Designing a minibinder against a pyocin S6 family immunity protein

An arginine stands on one of the target's strands, offering both a long hydrocarbon stem to lean on and a positive tip to pair with. Around it lie exposed hydrophobic side chains, serines and acidic loops. The target is a pyocin S6 family toxin immunity protein from the Pseudomonas syringae group, and the binder is a helical protein of 94 residues. Every structure and binding effect here is a model prediction, so experiments might show otherwise.

Target sequence: MAERHRNTVEVIFLSISGFYSDSWDDSLQYEGDITQELEPGVLAAMGWASMQHVPPDEHILTADQVKAVMKILGDPVRNDLVYYIGASVKRIPLPS

Starting binder: QLRAWFRSPEVVRRRFFREAFSAARDGGDPAGILFVILDVIELVEENGGDLSREEKRELVVEIIAEEAREYGVDLSEKSRASLTRFVRKQERIV

Predicted starting complex, target first:
């Protein structure tokens, strides 16, 4: 499994997700990937000292945290969504 | 049934998960576990073609829970819900 990704760089980042709260539609409704530039502000809004202090959890945001994080991202808050934030991962191909 | 195909030779399967869990624990960084979860998601997508999206999520969660038990960890209902949310955000949904 791990060997199938040998030519990639593994990247960890914060990701905010939005889902409908009371709907049969359980698909992802909002995704905001936190860039390295914005990361310190988002960590501060969540009360986290660094990325190392973010456990691999999906943390529900309070209304005040949603406002703070979405303002940093420059996106409108949707009142029909419940928002979660947590560490996410991706693999980026290395140049060959 | 399709769940059985995740039971490749026990030595190979255990070694893969053992290495991933050990790397995450030894580094003091839980990110290694997230990549293991991502790998399981990819395998279920590649090999679970007839499963519904919900069935694929349940299969991923159960595979991870089974491996956690091999290392002495019983996932709580809260941890399972959090894992399910992580799986949902990794899905390619347009």
């Amino acid at each position: 499994m791990a060997e199938r990704h040998r030519n990639t760089v593994e990247v960890i980042f914060l990701s905010i997700s939005g889902f409908y709260s009371d709907s049969w539609d359980d698909s992802l409704q909002y995704e905001g990937d936190i860039t390295q530039e914005l990361e310190p502000g988002v960590l501060a809004a969540m009360g986290w000292a660094s990325m190392q202090h973010v456990p691999p959890d999906e943390h529900i945001l309070t209304a005040d945290q949603v406002k703070a994080v979405m303002k940093i991202l420059g996106d409108p808050v949707r009142n029909d969504l419940v928002y979660y934030i947590g560490a996410s991962v991706k693999r980026i191909p290395l140049p060959s | 049934q399709l769940r059985a195909w995740f039971r490749s030779p026990e030595v190979v399967r255990r070694r893969f998960f053992r290495e991933a869990f050990s790397a995450a624990r030894d580094g003091g960084d839980p990110a290694g576990i997230l990549f293991v979860i991502l790998d399981v998601i990819e395998l279920v997508e590649e090999n679970g073609g007839d499963l519904s999206r919900e069935e694929k999520r349940e299969l991923v969660v159960e595979i991870i829970a089974e491996e956690a038990r091999e290392y002495g960890v019983d996932l709580s209902e809260k941890s399972r819900a959090s894992l399910t949310r992580f799986v949902r955000k990794q899905e390619r949904i347009v």

At the outset, the binder's helix 3 lies across target I12, V89 and that arginine, R91, while helix 5 reaches target F19, D26, E58 and Y84. Each round alters the template, meaning the best design so far, and is compared with it.

Round 1. Problem: What does P30→F do to the binder's predicted affinity? Solution: Nothing meaningful, so the template stays. In helix 3, the binder's proline touches target P56, whereas phenylalanine also reaches target P55 and A87. Aromatic rings often sit well against prolines, but the wider contact brings no net gain here. Elsewhere, binder K89 gains a hydrogen bond to the target S15 backbone, and binder R85 loses one to target Y84.

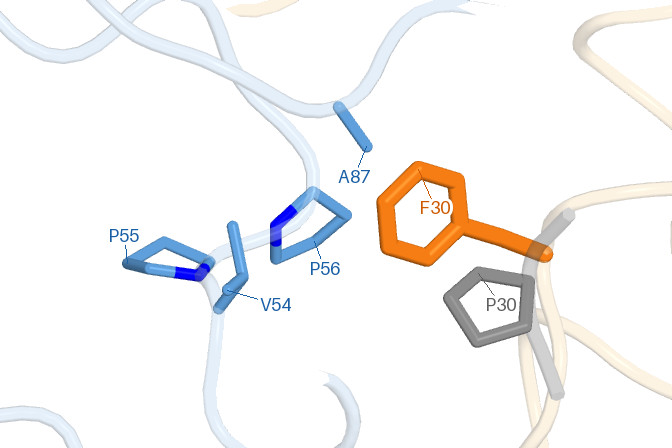
P30→F near target P55, P56 and A87, with the old side chain gray, the new one orange and target residues blue. Dashes in these pictures mark polar contacts in a single prediction; only those that persist from model to model count as bonds in the text.

Round 2. Problem: Explain how R88→K changes modelled binding. Solution: It boosts binding greatly, and this design becomes the template. Both side chains, in helix 5, rest on target F19 and hydrogen-bond to the backbone of target D26, but lysine adds a salt bridge to D26. Its compact charged tip probably fits this spot better. Binder E42 also gains a salt bridge to target R91, and binder K89 gains hydrogen bonds to target S15 and G86, although binder R57 loses its pairing with target D26.

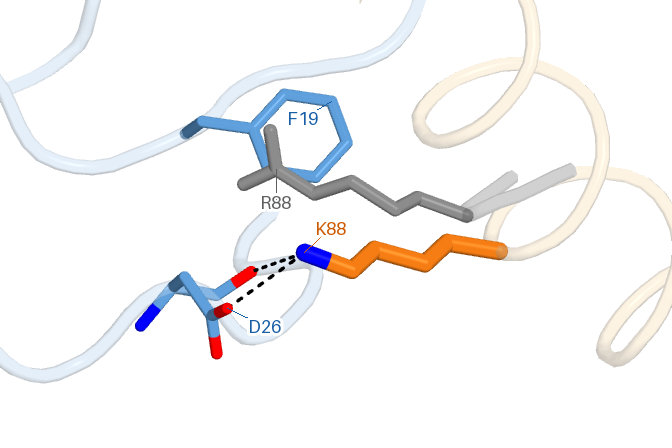
R88→K beside target F19 and D26.

Round 3. Problem: Do F35→L and E42→M together leave predicted affinity intact? Solution: No, it drops sharply, and the pair is discarded. In helix 3, binder F35 covers target E10, I12, V89 and R91, while leucine reaches only E10. Binder E42 bonds to target H5 and R91, while methionine finds no lasting partner. Lost hydrophobic cover and lost charge pairing could each contribute.

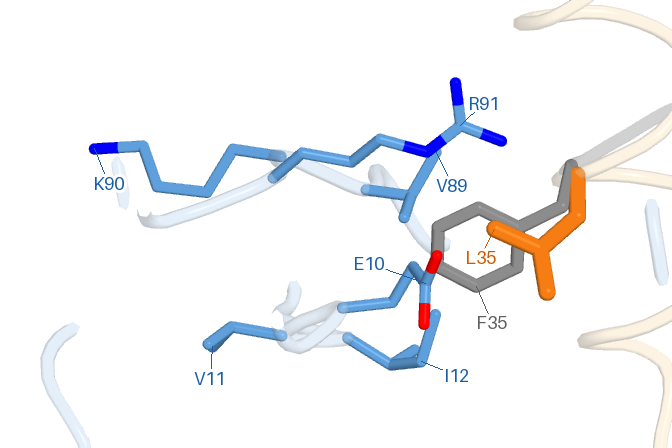
F35→L among target E10, I12, V89 and R91.

Round 4. Problem: Is modelled binding weaker or stronger after F16→E and P30→F? Solution: Stronger, and both changes enter the template. Binder position 16, in helix 2, has no stable contact with the target as either residue. At position 30, a proline that only grazes target V54 and P56 gives way to a ring lying against P56. That packing may help, but P30→F alone was neutral on the earlier template, so neither change can claim the gain. Binder S82 also shifts its hydrogen bond from the target E58 backbone to target D57.

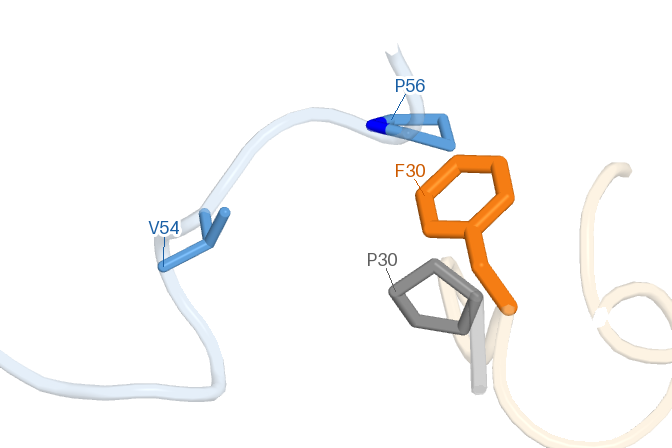
P30→F next to target V54 and P56.

Round 5. Problem: Is the predicted effect of F35→L with I93→V positive, negative or null? Solution: Negative, so the template is unchanged. Leucine at binder position 35 again keeps only target E10. In the binder's terminal loop, I93 lies against target F13 and K90, contacts that the shorter valine does not hold. Both changes trim hydrophobic side chains, and the reduced packing plausibly explains the decline.

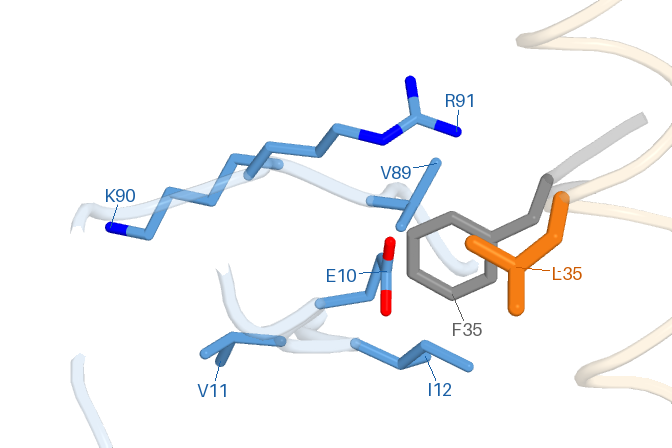
F35→L facing target E10, I12, V89 and R91.

Round 6. Problem: What is the expected affinity change for the L43→F variant? Solution: None to speak of, and L43 stays. This helix 3 leucine only brushes target R4, and phenylalanine makes no persistent contact. The position seems too peripheral for extra bulk to matter.

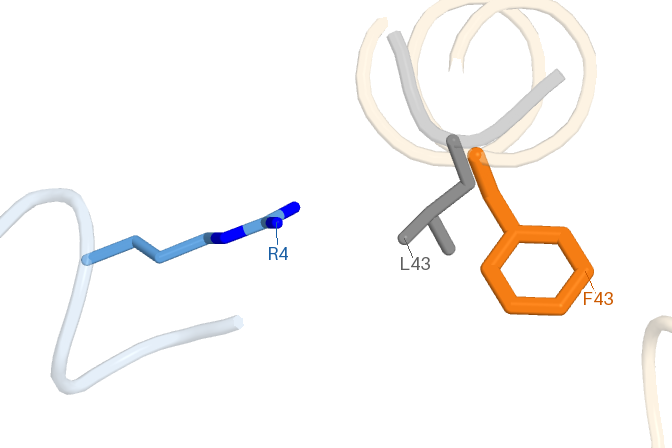
L43→F near target R4.

Round 7. Problem: What do F35→Y and K89→R do to predicted affinity? Solution: They lower it greatly, and neither is kept. Tyrosine at binder position 35 retains target E10, I12 and V89 but loses R91. In helix 5, arginine preserves binder K89's bonds to target S15, E58, G86 and S88, and adds one to the target A87 backbone. The contacts explain little of so large a fall, though the added hydroxyl or the bulkier charged tip may be hard to accommodate.

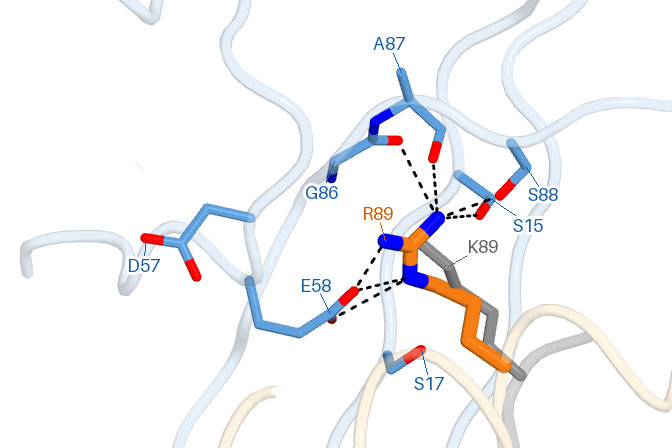
K89→R among target S15, E58, G86, A87 and S88.

Round 8. Problem: Explain briefly how D39→N with K89→R changes modelled binding. Solution: The pair erodes it severely and is set aside. Binder D39, in helix 3, forms a salt bridge with target R91 and a hydrogen bond with target H5. Neutral asparagine manages only a hydrogen bond to R91. Arginine at binder position 89 keeps most of lysine's partners but swaps the backbone of target G86 for that of A87. The lost charge pair is a likely cost, yet K89→R is common to this round and the previous one and is equally suspect.

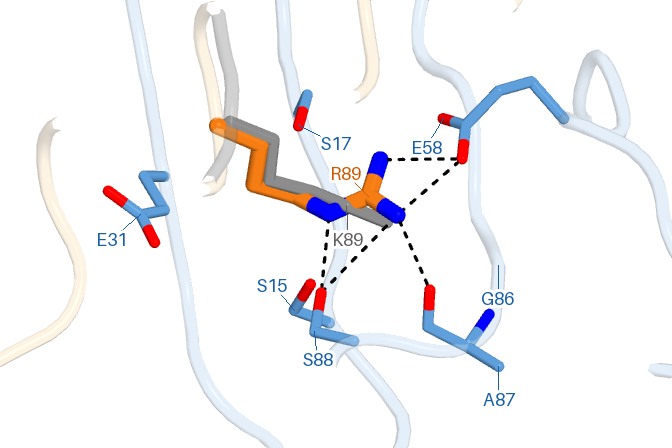
K89→R beside target S15, E58, A87 and S88.

Round 9. Problem: Does S82→E leave predicted affinity intact? Solution: No, it drops, so the serine remains. Binder S82, in helix 5, hydrogen-bonds to target D57. Glutamate replaces that bond with a negative charge close to the same aspartate, and repulsion is the natural inference. Binder R85 and K89 also lose hydrogen bonds to target Y84 and G86, respectively.

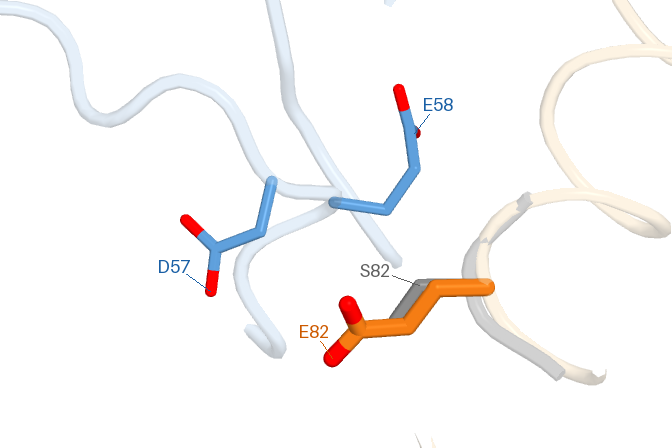
S82→E beside target D57 and E58.

Round 10. Problem: Is modelled binding weaker or stronger after F35→Q and D39→N? Solution: Much weaker, and the template stands. Glutamine at binder position 35 hydrogen-bonds to target E10 but abandons target I12, V89 and R91. Asparagine at position 39 again reduces the salt bridge with target R91 to a hydrogen bond. The arginine thus loses both a ring and a countercharge, which the new polar contact apparently cannot offset.

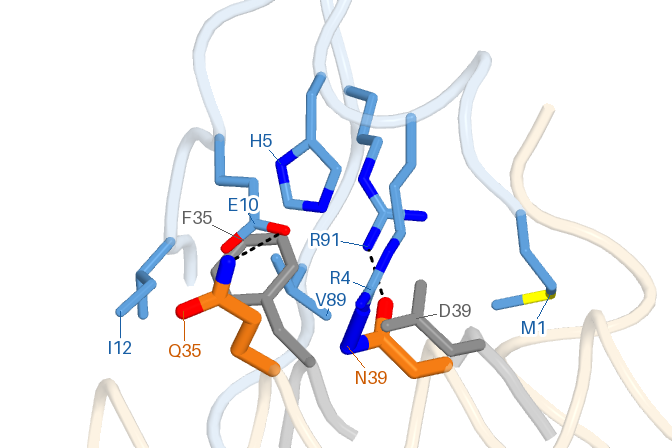
F35→Q and D39→N with target H5, E10, I12, V89 and R91.

Round 11. Problem: Is the predicted effect of Q90→L positive, negative or null? Solution: Null, so Q90 is retained. This helix 5 glutamine hydrogen-bonds to the backbone of target V89, while leucine packs against that valine. One kind of contact seems to stand in for the other. Binder S82 also trades target D57 for the E58 backbone without net cost, suggesting that the added charge was the main trouble in round 9.

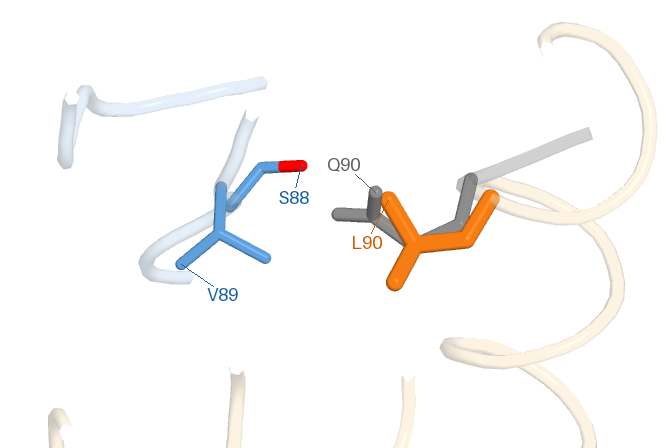
Q90→L next to target S88 and V89.

Round 12. Problem: What is the expected affinity change for the variant with K78→Q and R92→S? Solution: An increase, and this design is the new template. Both positions are in helix 5. Binder residue 78 holds no regular contact before or after, and residue 92 goes from resting on target L28 to skimming target L28 and E31. These local contacts do not explain the gain. The binder may settle a little differently, since its F30 now reaches target P55 and its L34 reaches target P56.

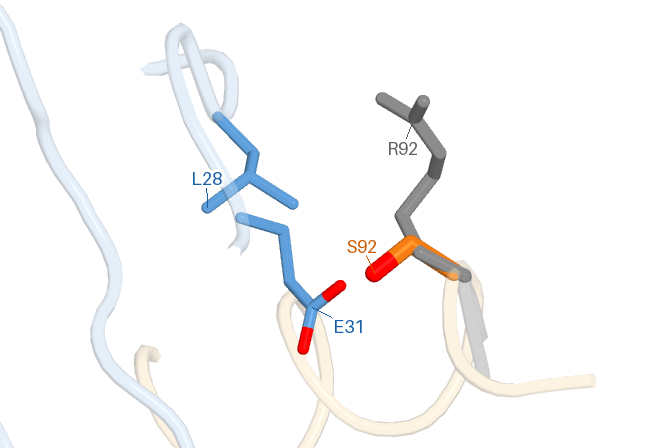
R92→S near target L28 and E31.

Round 13. Problem: What do E16→V and F86→N do to predicted affinity? Solution: They lower it steeply and are dropped. Binder position 16 still has no settled contact with the target. In helix 5, binder F86 leans on target E58, and asparagine keeps that contact while adding hydrogen bonds to E58 and the target A87 backbone. However, binder F30, L34 and F35 each lose a packing partner. The F86 ring may help support the binding face, though the valine's part cannot be separated out.

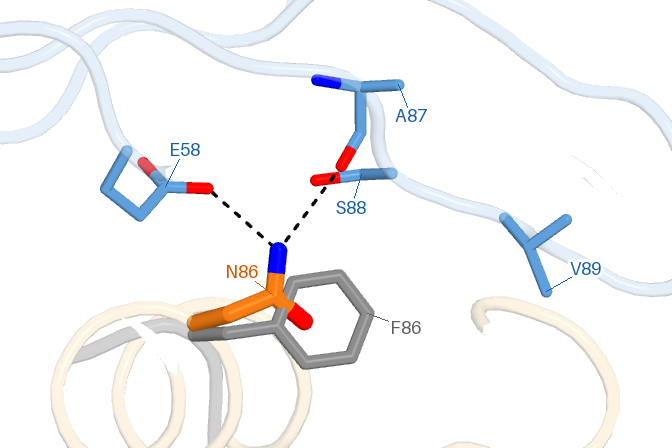
F86→N beside target E58 and A87.

Round 14. Problem: Explain how L34→Q with K89→L changes modelled binding. Solution: The pair erodes it heavily, so the template holds. Glutamine at binder position 34, in helix 3, keeps leucine's contacts with target P56 and V89 and bonds to the target A87 backbone. Leucine at binder position 89 touches target S15, S17 and E31, but cannot reproduce lysine's hydrogen bonds to the target serines or its salt bridge to target E58. Losing that network is a plausible cause, as is placing an amide among hydrophobic neighbors.

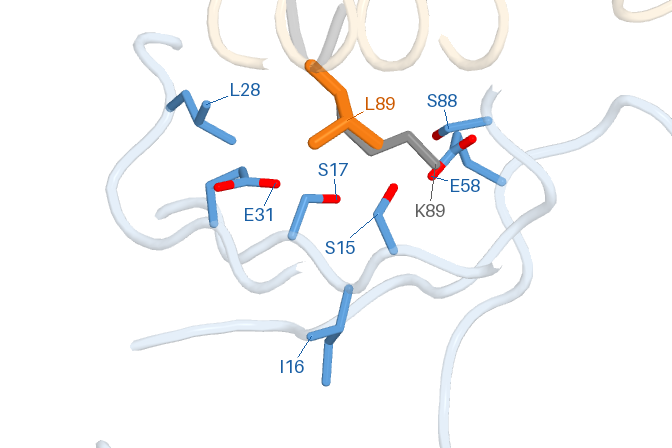
K89→L among target S15, S17, E31, E58 and S88.

Round 15. Problem: Do K89→S and S92→H leave predicted affinity intact? Solution: No, it falls a long way, and both are rejected. Serine at binder position 89 loses the bonds to target S15, E58 and S88 and only grazes nearby residues. Histidine at position 92 gives up serine's faint contacts with target L28 and E31. The binder also shifts on the target, consistent with the long lysine serving as an anchor.

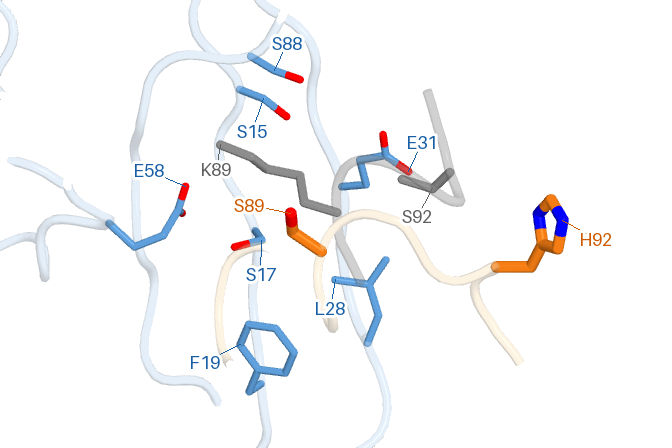
K89→S and S92→H with target S15, S17, L28, E31, E58 and S88.

Round 16. Problem: Is modelled binding weaker or stronger after E91→K? Solution: Weaker, so the glutamate stays. Binder E91, in helix 5, has no consistent target partner, whereas lysine forms a salt bridge with target E31. Meanwhile, binder F30, L34 and S82 lose their contacts with target P55, P56 and D57, respectively. An exposed salt bridge often adds little, and this one may come at the expense of the fit along that target loop.

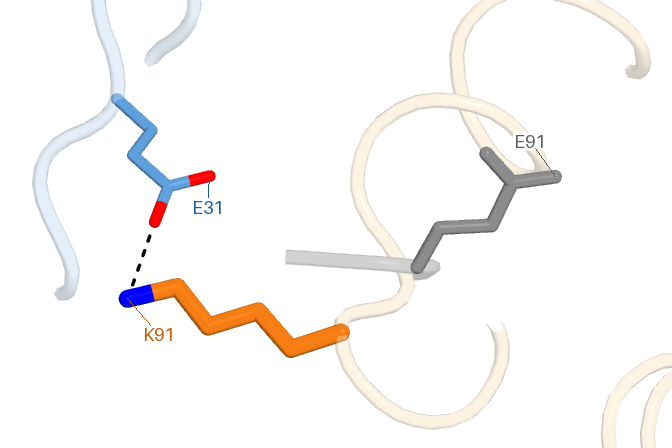
E91→K beside target E31.

Round 17. Problem: Is the predicted effect of A31→V positive, negative or null? Solution: Null, and the template is left alone. In helix 3, binder A31 scarcely reaches target I12, while valine sits against it. Binder F35 loses its own contact with that isoleucine, so the change seems to redistribute packing without adding to it.

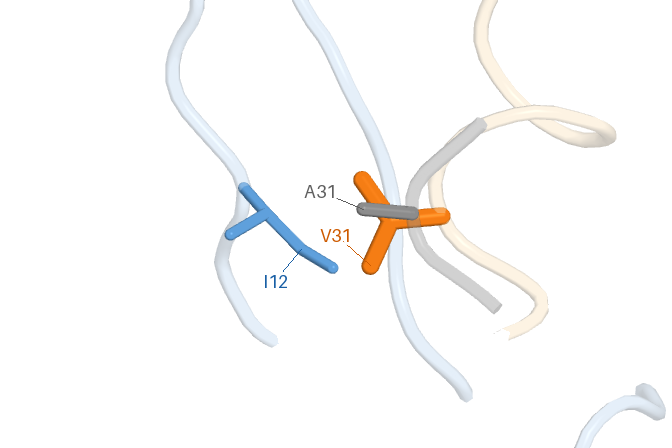
A31→V next to target I12.

Round 18. Problem: What is the expected affinity change for the R85→I variant? Solution: A decrease, so the change is not adopted. Binder R85, in helix 5, stretches across target F19, E58 and Y84 and hydrogen-bonds to Y84. Isoleucine still touches E58 and Y84 but loses F19 and the hydrogen bond. Arginine's reach and positive charge probably suit this aromatic and acidic patch better.

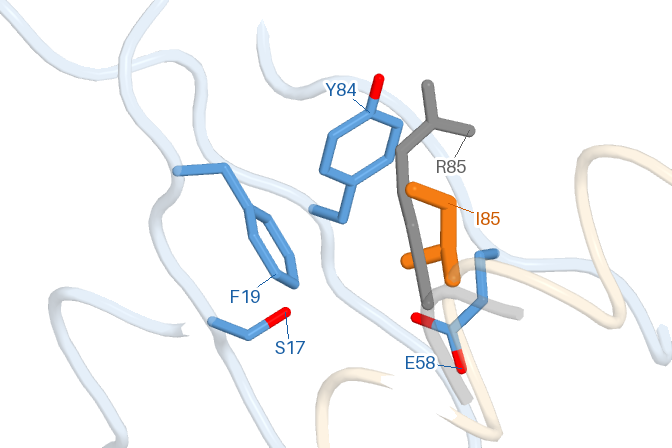
R85→I among target F19, E58 and Y84.

The best design overall comes from round 12 and carries F16→E, P30→F, K78→Q, R88→K and R92→S. It is predicted to bind far better than the starting binder, with a confidently modelled interface.

Final binder: QLRAWFRSPEVVRRREFREAFSAARDGGDFAGILFVILDVIELVEENGGDLSREEKRELVVEIIAEEAREYGVDLSEQSRASLTRFVKKQESIV

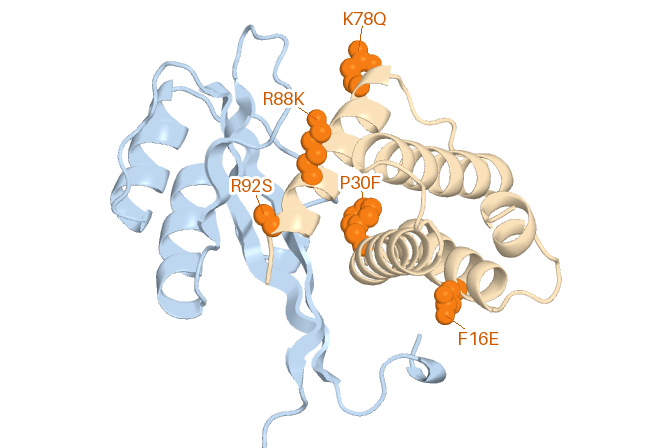
The final complex, with the target pale blue, the binder pale orange and side chains that differ from the start shown as orange spheres.

What does this target want from a binder? Along helix 3, the predictions favor hydrophobic cover from binder F30, L34, F35 and L38 over target I12, P55, P56 and V89, with acidic D39 and E42 facing target R91 and E46 facing target R4. Binder I93 adds packing against target F13 and K90. Every variant that replaces binder F35 or D39 fares worse, although each includes a second change.

Along helix 5, the predictions favor long, positive side chains. Lysine at binder position 88, paired with target D26, gives the clearest single gain. Binder R85 spans target F19, E58 and Y84, and binder K89 links target S15, E58 and S88. All replacements of K89, even arginine, occur in much poorer designs, again always alongside another change. Position 82 suits a small neutral residue, and position 86 is best left aromatic on the present evidence, while the substitutions tried at 31, 43 and 90 make little difference.

The predictions argue against an acid next to target D57, against shrinking the hydrophobic side chains that meet the target's strands, and against trading established packing for an extra hydrogen bond or salt bridge.